Fitting a minibinder to ribosomal protein eL38

A partner for the eukaryotic large ribosomal subunit protein eL38 faces a mixed surface. Strands and a neighboring helix present nonpolar and aromatic side chains among charged groups and backbone atoms. The chemical problem is to cover the oily parts without depriving the polar ones of hydrogen bonds.

Target sequence: MPWKTEESKDFLLTARRKDARSIRIKKNKDNTKFKVRCSRYLYIVVITDKEKAEKLKQSLPPGMAIKEPK

Starting minibinder, 89 residues: PPPVTADELIRMARRAKERVRREGPRSVREAMDAVARRLQENPNAIKLFAIFVMSVPRIMRAGAAGDEEGVERELEAYIRSLERYARSQ

Structure prediction before any mutation:
Amino acid sequence: MPWKTEESKDFLLTARRKDARSIRIKKNKDNTKFKVRCSRYLYIVVITDKEKAEKLKQSLPPGMAIKEPK
Amino acid sequence: PPPVTADELIRMARRAKERVRREGPRSVREAMDAVARRLQENPNAIKLFAIFVMSVPRIMRAGAAGDEEGVERELEAYIRSLERYARSQ
Repeated sequence: MPWKTEESKDFLLTARRKDARSIRIKKNKDNTKFKVRCSRYLYIVVITDKEKAEKLKQSLPPGMAIKEPK
Repeated sequence: PPPVTADELIRMARRAKERVRREGPRSVREAMDAVARRLQENPNAIKLFAIFVMSVPRIMRAGAAGDEEGVERELEAYIRSLERYARSQ
């Protein structure tokens, strides 16, 4: 099933404001980590399926995530 | 465990709003930890992961600042995003 892009405009506008560069994405051999910085806290979302990790990356607004160097 | 749904996350977020009113805005961290744990248990819920990831920095920033109105506002925005996703299913 192709991924749909009919998500709410209000959600996307809200996500782009002051949260630019809040997410760092690190691709490892066996997984992909999404490191979500929340003030002094850090949430790490680990996805092992490469296709699903790419779908999550594609769901994020431009500028919100930075790829970490390998 | 059963698959996570937008409705479950909405209920969790509404309980977090109630707890913030009783115990103060710093209580929101425990609620967001619970949401993160629930999502990690369900790796197929990609859009729910995305909504959480886009919302949680603002929620946690308000909580850390002791900003009760800010926490409530950001939790409401998170809930609205979940509701829109649920309707599109």

All structures and outcomes here are computed, and none is measured.

At the start, binder helix 2 lies against target Tyr41 and Tyr43, while helix 3 reaches from target Lys52 and Leu56 across the strands to Asp19. Each trial alters the best design so far, and every mutation is in the binder.

Trial 1. Lys47Arg + Arg58Pro alters helix 3, where Lys47 grazes target Ser59 and Arg58 forms a salt bridge with target Asp19. The pair leaves predicted affinity about as it is and is not kept. The binder shifts, Arg47 still grazes Ser59, and Pro58 only brushes Asp19, suggesting that the salt bridge is dispensable in this setting.

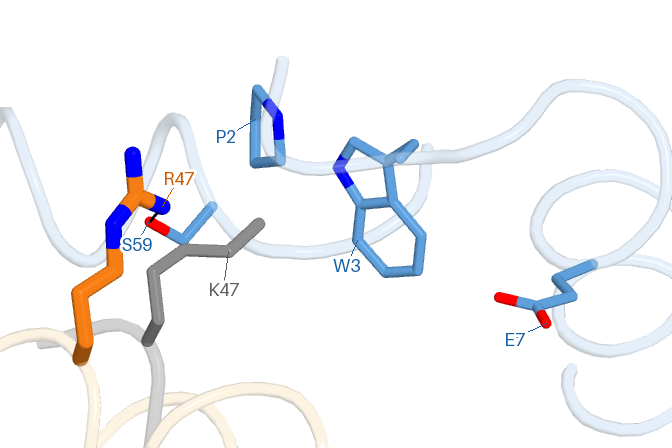
Lys47Arg, with the old side chain gray, the new one orange, and target Pro2, Trp3, Glu7 and Ser59 blue. Each close-up shows one of several predicted models, with close polar atoms joined by dashes; the text counts only contacts that most of the models share.

Trial 2. Phe49Met + Met60Leu changes two helix 3 residues: Phe49 rests on target Val45, and Met60 on target Cys38, Tyr41 and Tyr43. Calculations indicate that the pair favors complex formation, and both mutations are carried forward. Met49 reaches target Leu56 as well as Val45, while binder Leu60 gives up Tyr41. The binder moves, and its Gln40 gains a hydrogen bond to the backbone of target Ile44. This trial alone cannot divide the credit.

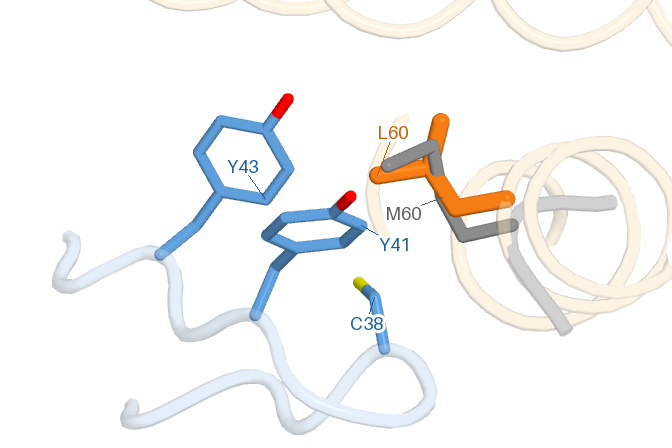
Met60Leu beside target Cys38, Tyr41 and Tyr43.

Trial 3. Gln40Asn shortens the helix 2 side chain that bonds to the backbone of target Ile44. With it in place, predicted binding falls sharply, and Gln40 stays. The binder can no longer be placed reliably. In this arrangement, an amide one carbon shorter may fail to reach its partner.

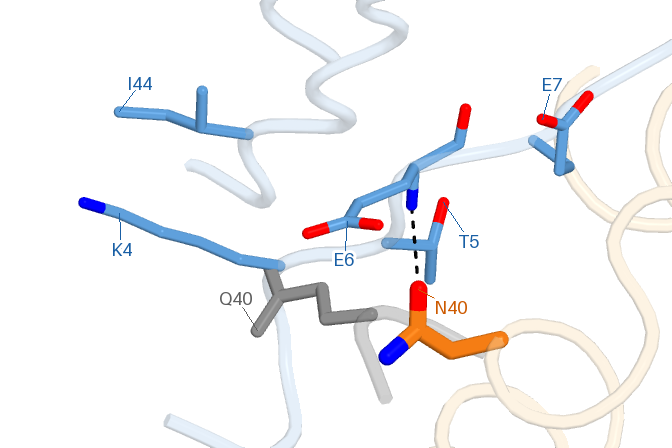
Gln40Asn with target Lys4, Thr5, Glu6, Glu7 and Ile44.

Trial 4. Ala50Val + Val56Ile enlarges two helix 3 residues. Ala50 lightly touches target Leu56 and Ser59, and binder Val56 sits against target Cys38 and Tyr43. For this variant, the computed strength of binding shrinks greatly, and it is set aside. No dependable complex emerges. Either branched side chain might crowd a close fit.

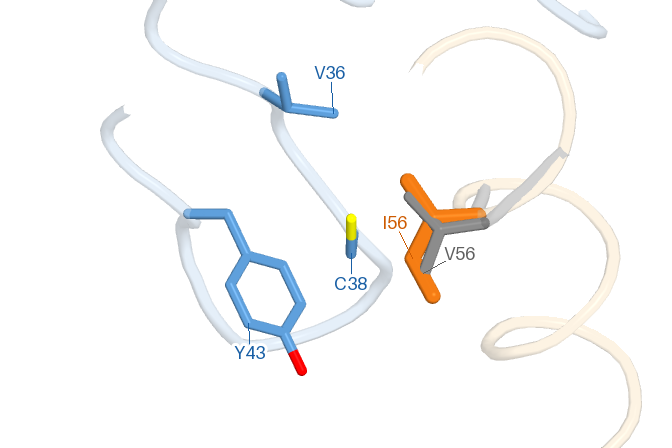
Val56Ile near target Val36, Cys38 and Tyr43, with the old binder laid onto the new pose.

Trial 5. Ala36Thr + Phe52Tyr changes residues in helices 2 and 3 that both contact target Tyr43. The modelled interaction suffers badly, and neither mutation is kept. The binding geometry is uncertain. Each mutation adds a hydroxyl group, which could be costly to bury without a hydrogen-bond partner.

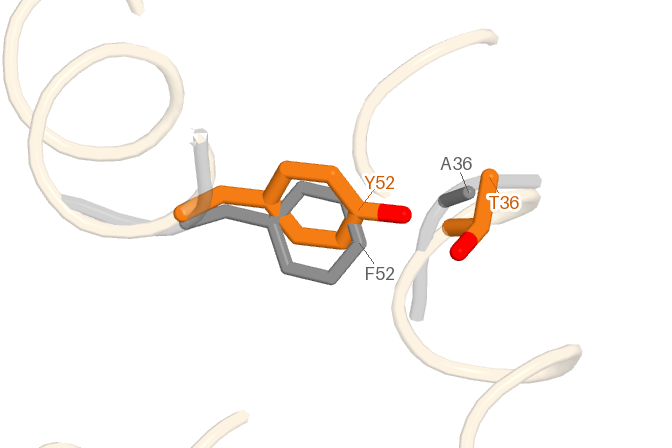
Ala36Thr + Phe52Tyr, with the old binder overlaid on the new pose and no target residue near enough to draw.

Trial 6. Pro57Trp + Ala64Asp replaces a helix 3 proline lying against target Val36 and Cys38, and an alanine skimming target Ser39 and Arg40. The pair greatly weakens predicted affinity and is dropped. The binder finds no clear placement. Tryptophan may be too large for the proline's niche, although the added charge could also contribute.

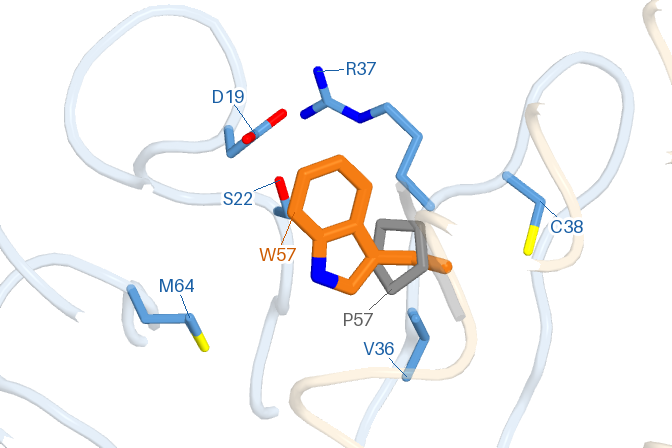
Pro57Trp among target Asp19, Ser22, Val36, Arg37, Cys38 and Met64.

Trial 7. Met54Asp + Ala64Gly alters helix 3, where Met54 contacts target Pro61 and Met64, and binder Ala64 brushes target Ser39 and Arg40. Calculations indicate that the pair strongly disfavors complex formation, so it is discarded. Its contacts cannot be assigned with confidence. A carboxylate probably suits this nonpolar patch poorly, and glycine may also loosen the helix.

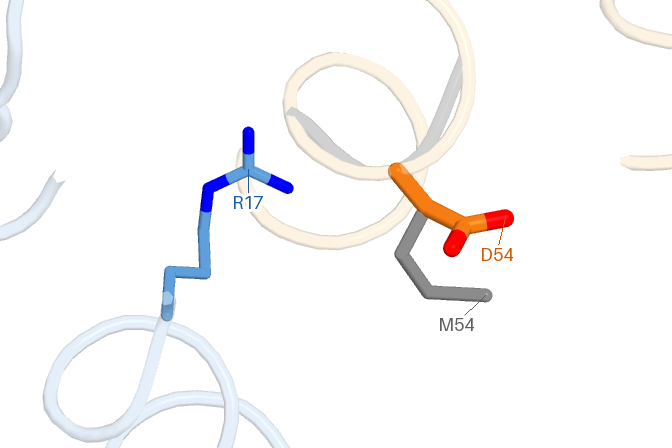
Met54Asp with target Arg17, the old binder superimposed on the new pose.

Trial 8. Gln40Val + Leu60Tyr replaces the amide bonded to the backbone of target Ile44 and the leucine against target Cys38 and Tyr43. With both in place, expected binding falls steeply, and neither is retained. The complex is poorly defined. Valine's side chain cannot form hydrogen bonds and tyrosine needs more room than leucine, so either could be responsible.

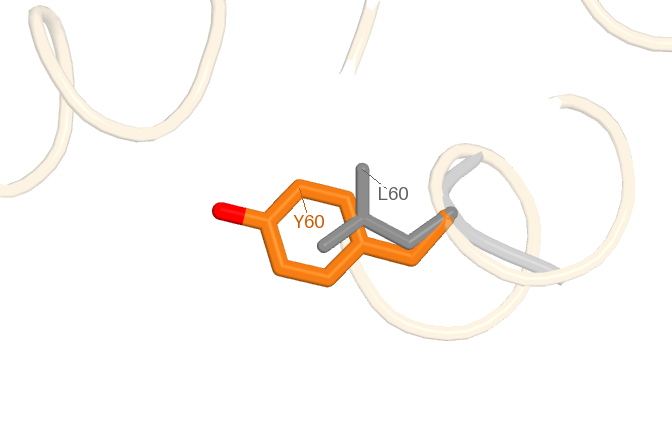
Leu60Tyr, with the old binder laid onto the new pose and no target residue within drawing range.

Trial 9. Arg29Asp reverses the charge of a helix 2 residue lying against target Tyr41. For this variant, the predicted strength of binding shrinks drastically, and Arg29 stays. No trustworthy arrangement is found. Arginine's long side chain can cover an aromatic ring, which short, negative aspartate probably cannot do.

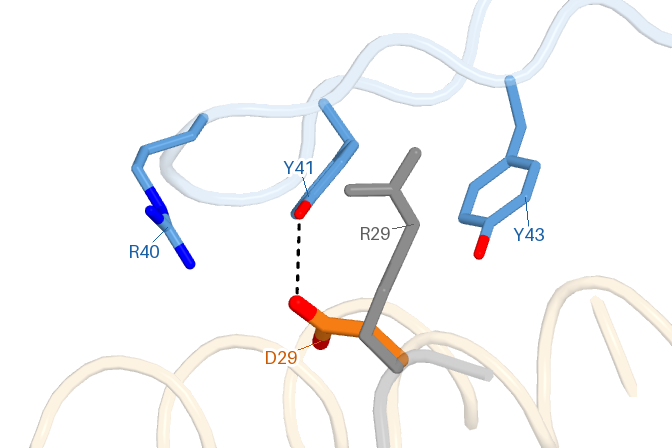
Arg29Asp beside target Arg40, Tyr41 and Tyr43.

Trial 10. Leu60Met returns methionine to the helix 3 position where leucine touches target Cys38 and Tyr43. The modelled interaction benefits, and this becomes the best design so far. Met60 regains target Tyr41, plausibly through its longer reach, and binder Met54 adds a contact with target Leu60. Only Phe49Met now separates this design from the start, so that mutation appears favorable by itself.

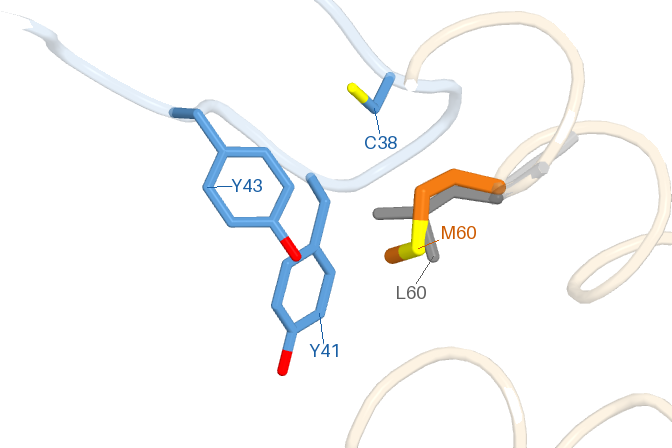
Leu60Met with target Cys38, Tyr41 and Tyr43.

Trial 11. Val56Met lengthens the helix 3 residue seated on target Cys38 and Tyr43. It weakens predicted affinity, and valine stays. Met56 adds target Val36, and binder Asp33 settles against Tyr43, but binder Met54 loses target Leu60 and binder Pro57 loses target Ser22. The extra bulk seems to buy local contact at the expense of neighboring residues.

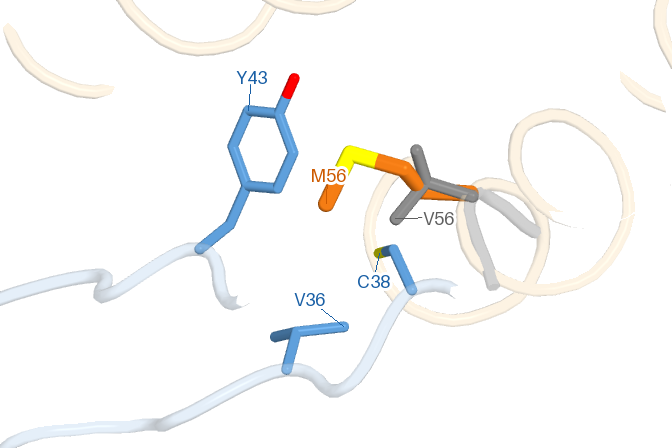
Val56Met against target Val36, Cys38 and Tyr43.

Trial 12. Asp33Phe + Ala36Val changes two helix 2 partners of target Tyr43: Asp33 bonds to it through both backbone and side chain, and Ala36 rests against it. Calculations indicate that the pair heavily disfavors complex formation, and it is rejected. The binder's position becomes uncertain. A lost hydrogen bond and crowding around the tyrosine are both plausible causes.

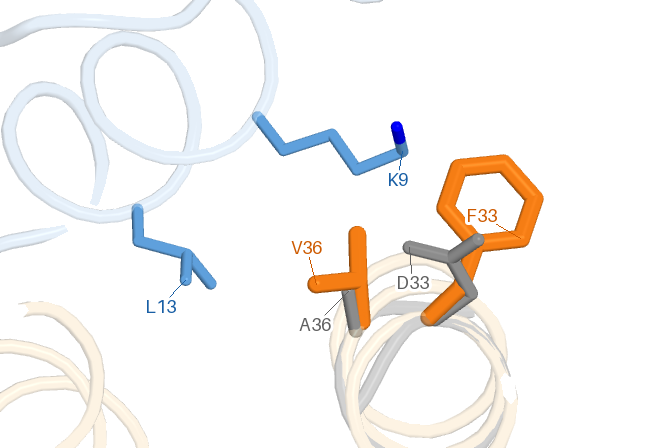
Asp33Phe + Ala36Val with target Lys9 and Leu13, the old binder overlaid on the new pose.

Trial 13. Val56Tyr + Arg58Lys replaces the valine on target Cys38 and Tyr43 and the arginine paired with target Asp19. With these in place, computed binding falls sharply, and neither is kept. There is no reliable structure to inspect. Lysine preserves the charge, so suspicion falls on tyrosine's bulk, although the effects are not separated.

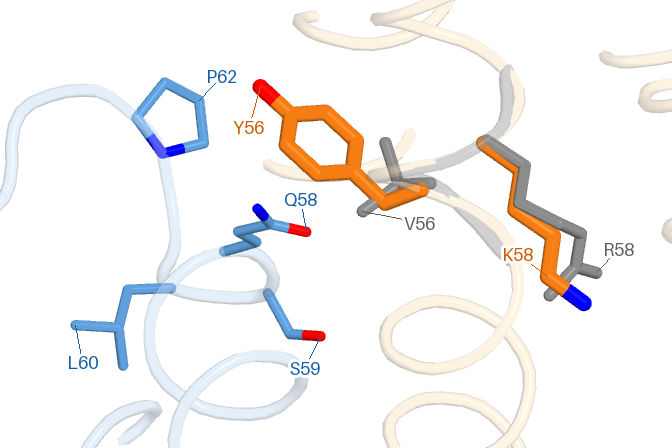
Val56Tyr + Arg58Lys with target Gln58, Ser59, Leu60 and Pro62, the old binder laid onto the new pose.

Trial 14. Gln40Asn + Asn42Ser shortens residues in helix 2 and the following loop, neither of which now touches the target consistently. For this variant, the predicted strength of binding grows, and both mutations are carried forward. As the binder shifts, Asn40 bonds to the backbone of target Val46, and the backbones of binder Leu39, Asn40 and Ser42 bond to target Lys52. Binder Met32 gains a backbone bond to target Tyr43, and Met49 reaches target Ile47. In exchange, binder Arg29, Ala36 and Asn44 release target Tyr41, Tyr43 and Lys52, respectively. The contrast with trial 3 suggests that Asn40 depends on its setting, which now includes Ser42 and Met60.

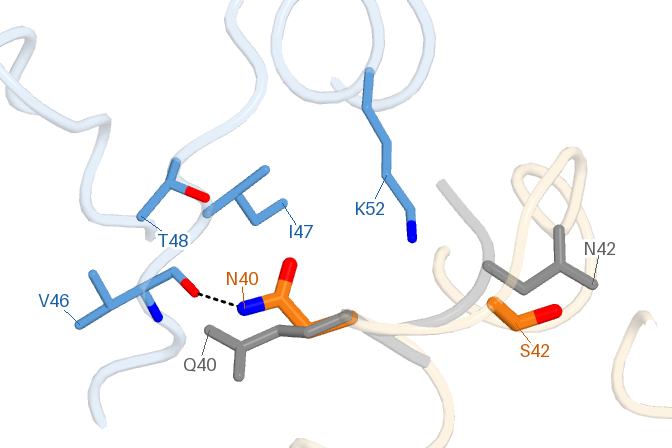
Gln40Asn + Asn42Ser near target Val46, Ile47, Thr48 and Lys52, with the old binder superimposed on the new pose.

Trial 15. Arg61Glu reverses the charge of a helix 3 residue now resting on target Cys38 and Tyr41. The modelled interaction suffers, and Arg61 stays. Glu61 keeps both contacts, touches target Arg40, and bonds to that residue's backbone and to target Ser39. Binder Val53 gains target Val36, while Met54 loses target Leu60. The contacts do not readily explain the decline, though repulsion from target Asp19 is possible.

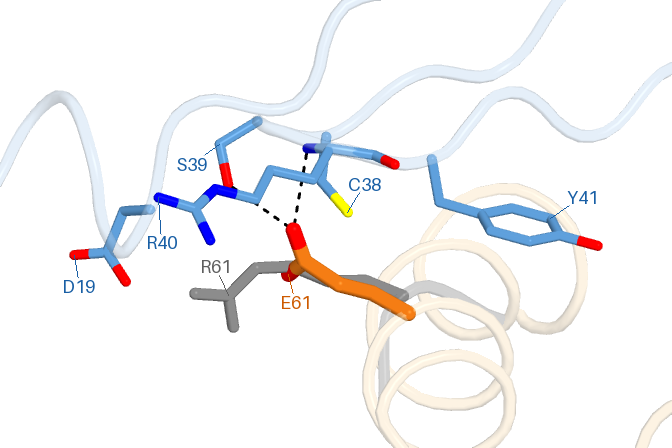
Arg61Glu among target Asp19, Cys38, Ser39, Arg40 and Tyr41.

Trial 16. Leu39Asp changes a helix 2 residue whose backbone bonds to target Lys52. It greatly weakens predicted affinity and is dropped. Asp39 has no lasting target contact, although binder Val53 gains target Val36 and Arg61 pairs with target Asp19. Because the lost bond belongs to the backbone, leucine probably acts indirectly, holding the end of the helix in position.

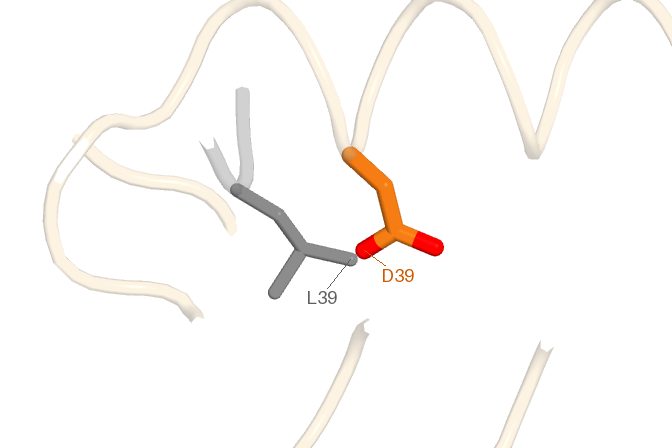
Leu39Asp, with no target residue close enough to draw.

Trial 17. Arg58Ile + Arg61Ala removes two charges from helix 3. Arg58 forms a salt bridge with target Asp19, bonds to its backbone and lies against the like-charged target Arg21, while Arg61 contacts target Cys38 and Tyr41. Calculations indicate that the pair disfavors complex formation, and both arginines stay. Ile58 touches Cys38 instead, Ala61 keeps its predecessor's partners, and binder Val53 gains target Val36. Losing Asp19 may matter in this pose, but trial 1 tolerates loss of that salt bridge, so the cause remains open.

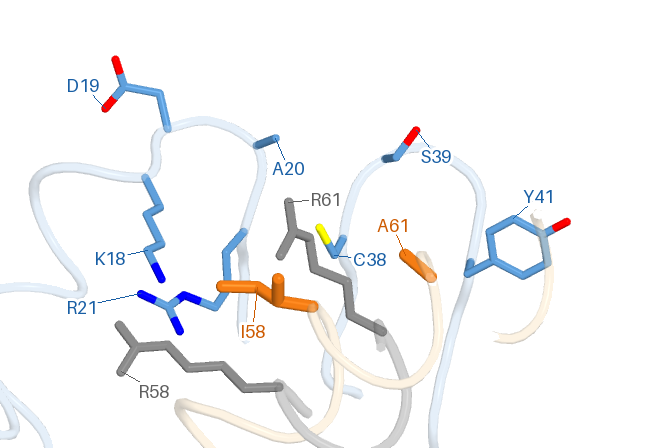
Arg58Ile + Arg61Ala with target residues including Asp19, Arg21, Cys38 and Tyr41.

The best design overall is that of trial 14. It carries Gln40Asn + Asn42Ser + Phe49Met, has a confidently modelled interface, and is predicted to bind far better than the start.

Final sequence: PPPVTADELIRMARRAKERVRREGPRSVREAMDAVARRLNESPNAIKLMAIFVMSVPRIMRAGAAGDEEGVERELEAYIRSLERYARSQ

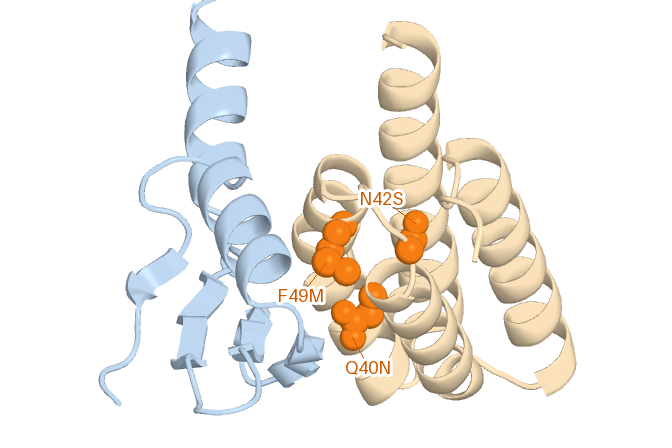
The whole final complex, with the target pale blue, the binder pale orange and side chains that differ from the start as orange spheres.

The predictions favor a closely fitted nonpolar face on binder helix 3. Flexible Met49 meets target Ile47, Lys52 and Leu56, flanked by binder Ile46 and Val53, and Met54 covers target Leu60, Pro61 and Met64. Binder Phe52, Val56 and Met60 gather around target Tyr43, with methionine preferred to leucine at position 60, while compact Pro57 fits against target Val36 and Cys38.

Around this face, they favor well-placed polar groups: binder Asp33 for target Tyr43, and Asn40 together with Ser42 for the Val46 backbone and Lys52 of the target, supported by binder Leu39. Arginines at binder positions 58 and 61 suit target Asp19 and Tyr41, respectively, in the final pose.

They argue against side chains larger than valine at binder position 56 and against the acidic replacements tried at 29, 39 and 61. Added bulk at 33, 36, 50, 52 or 57, tyrosine at 60 and aspartate at 54 also look unfavorable, though that evidence comes only from paired mutations.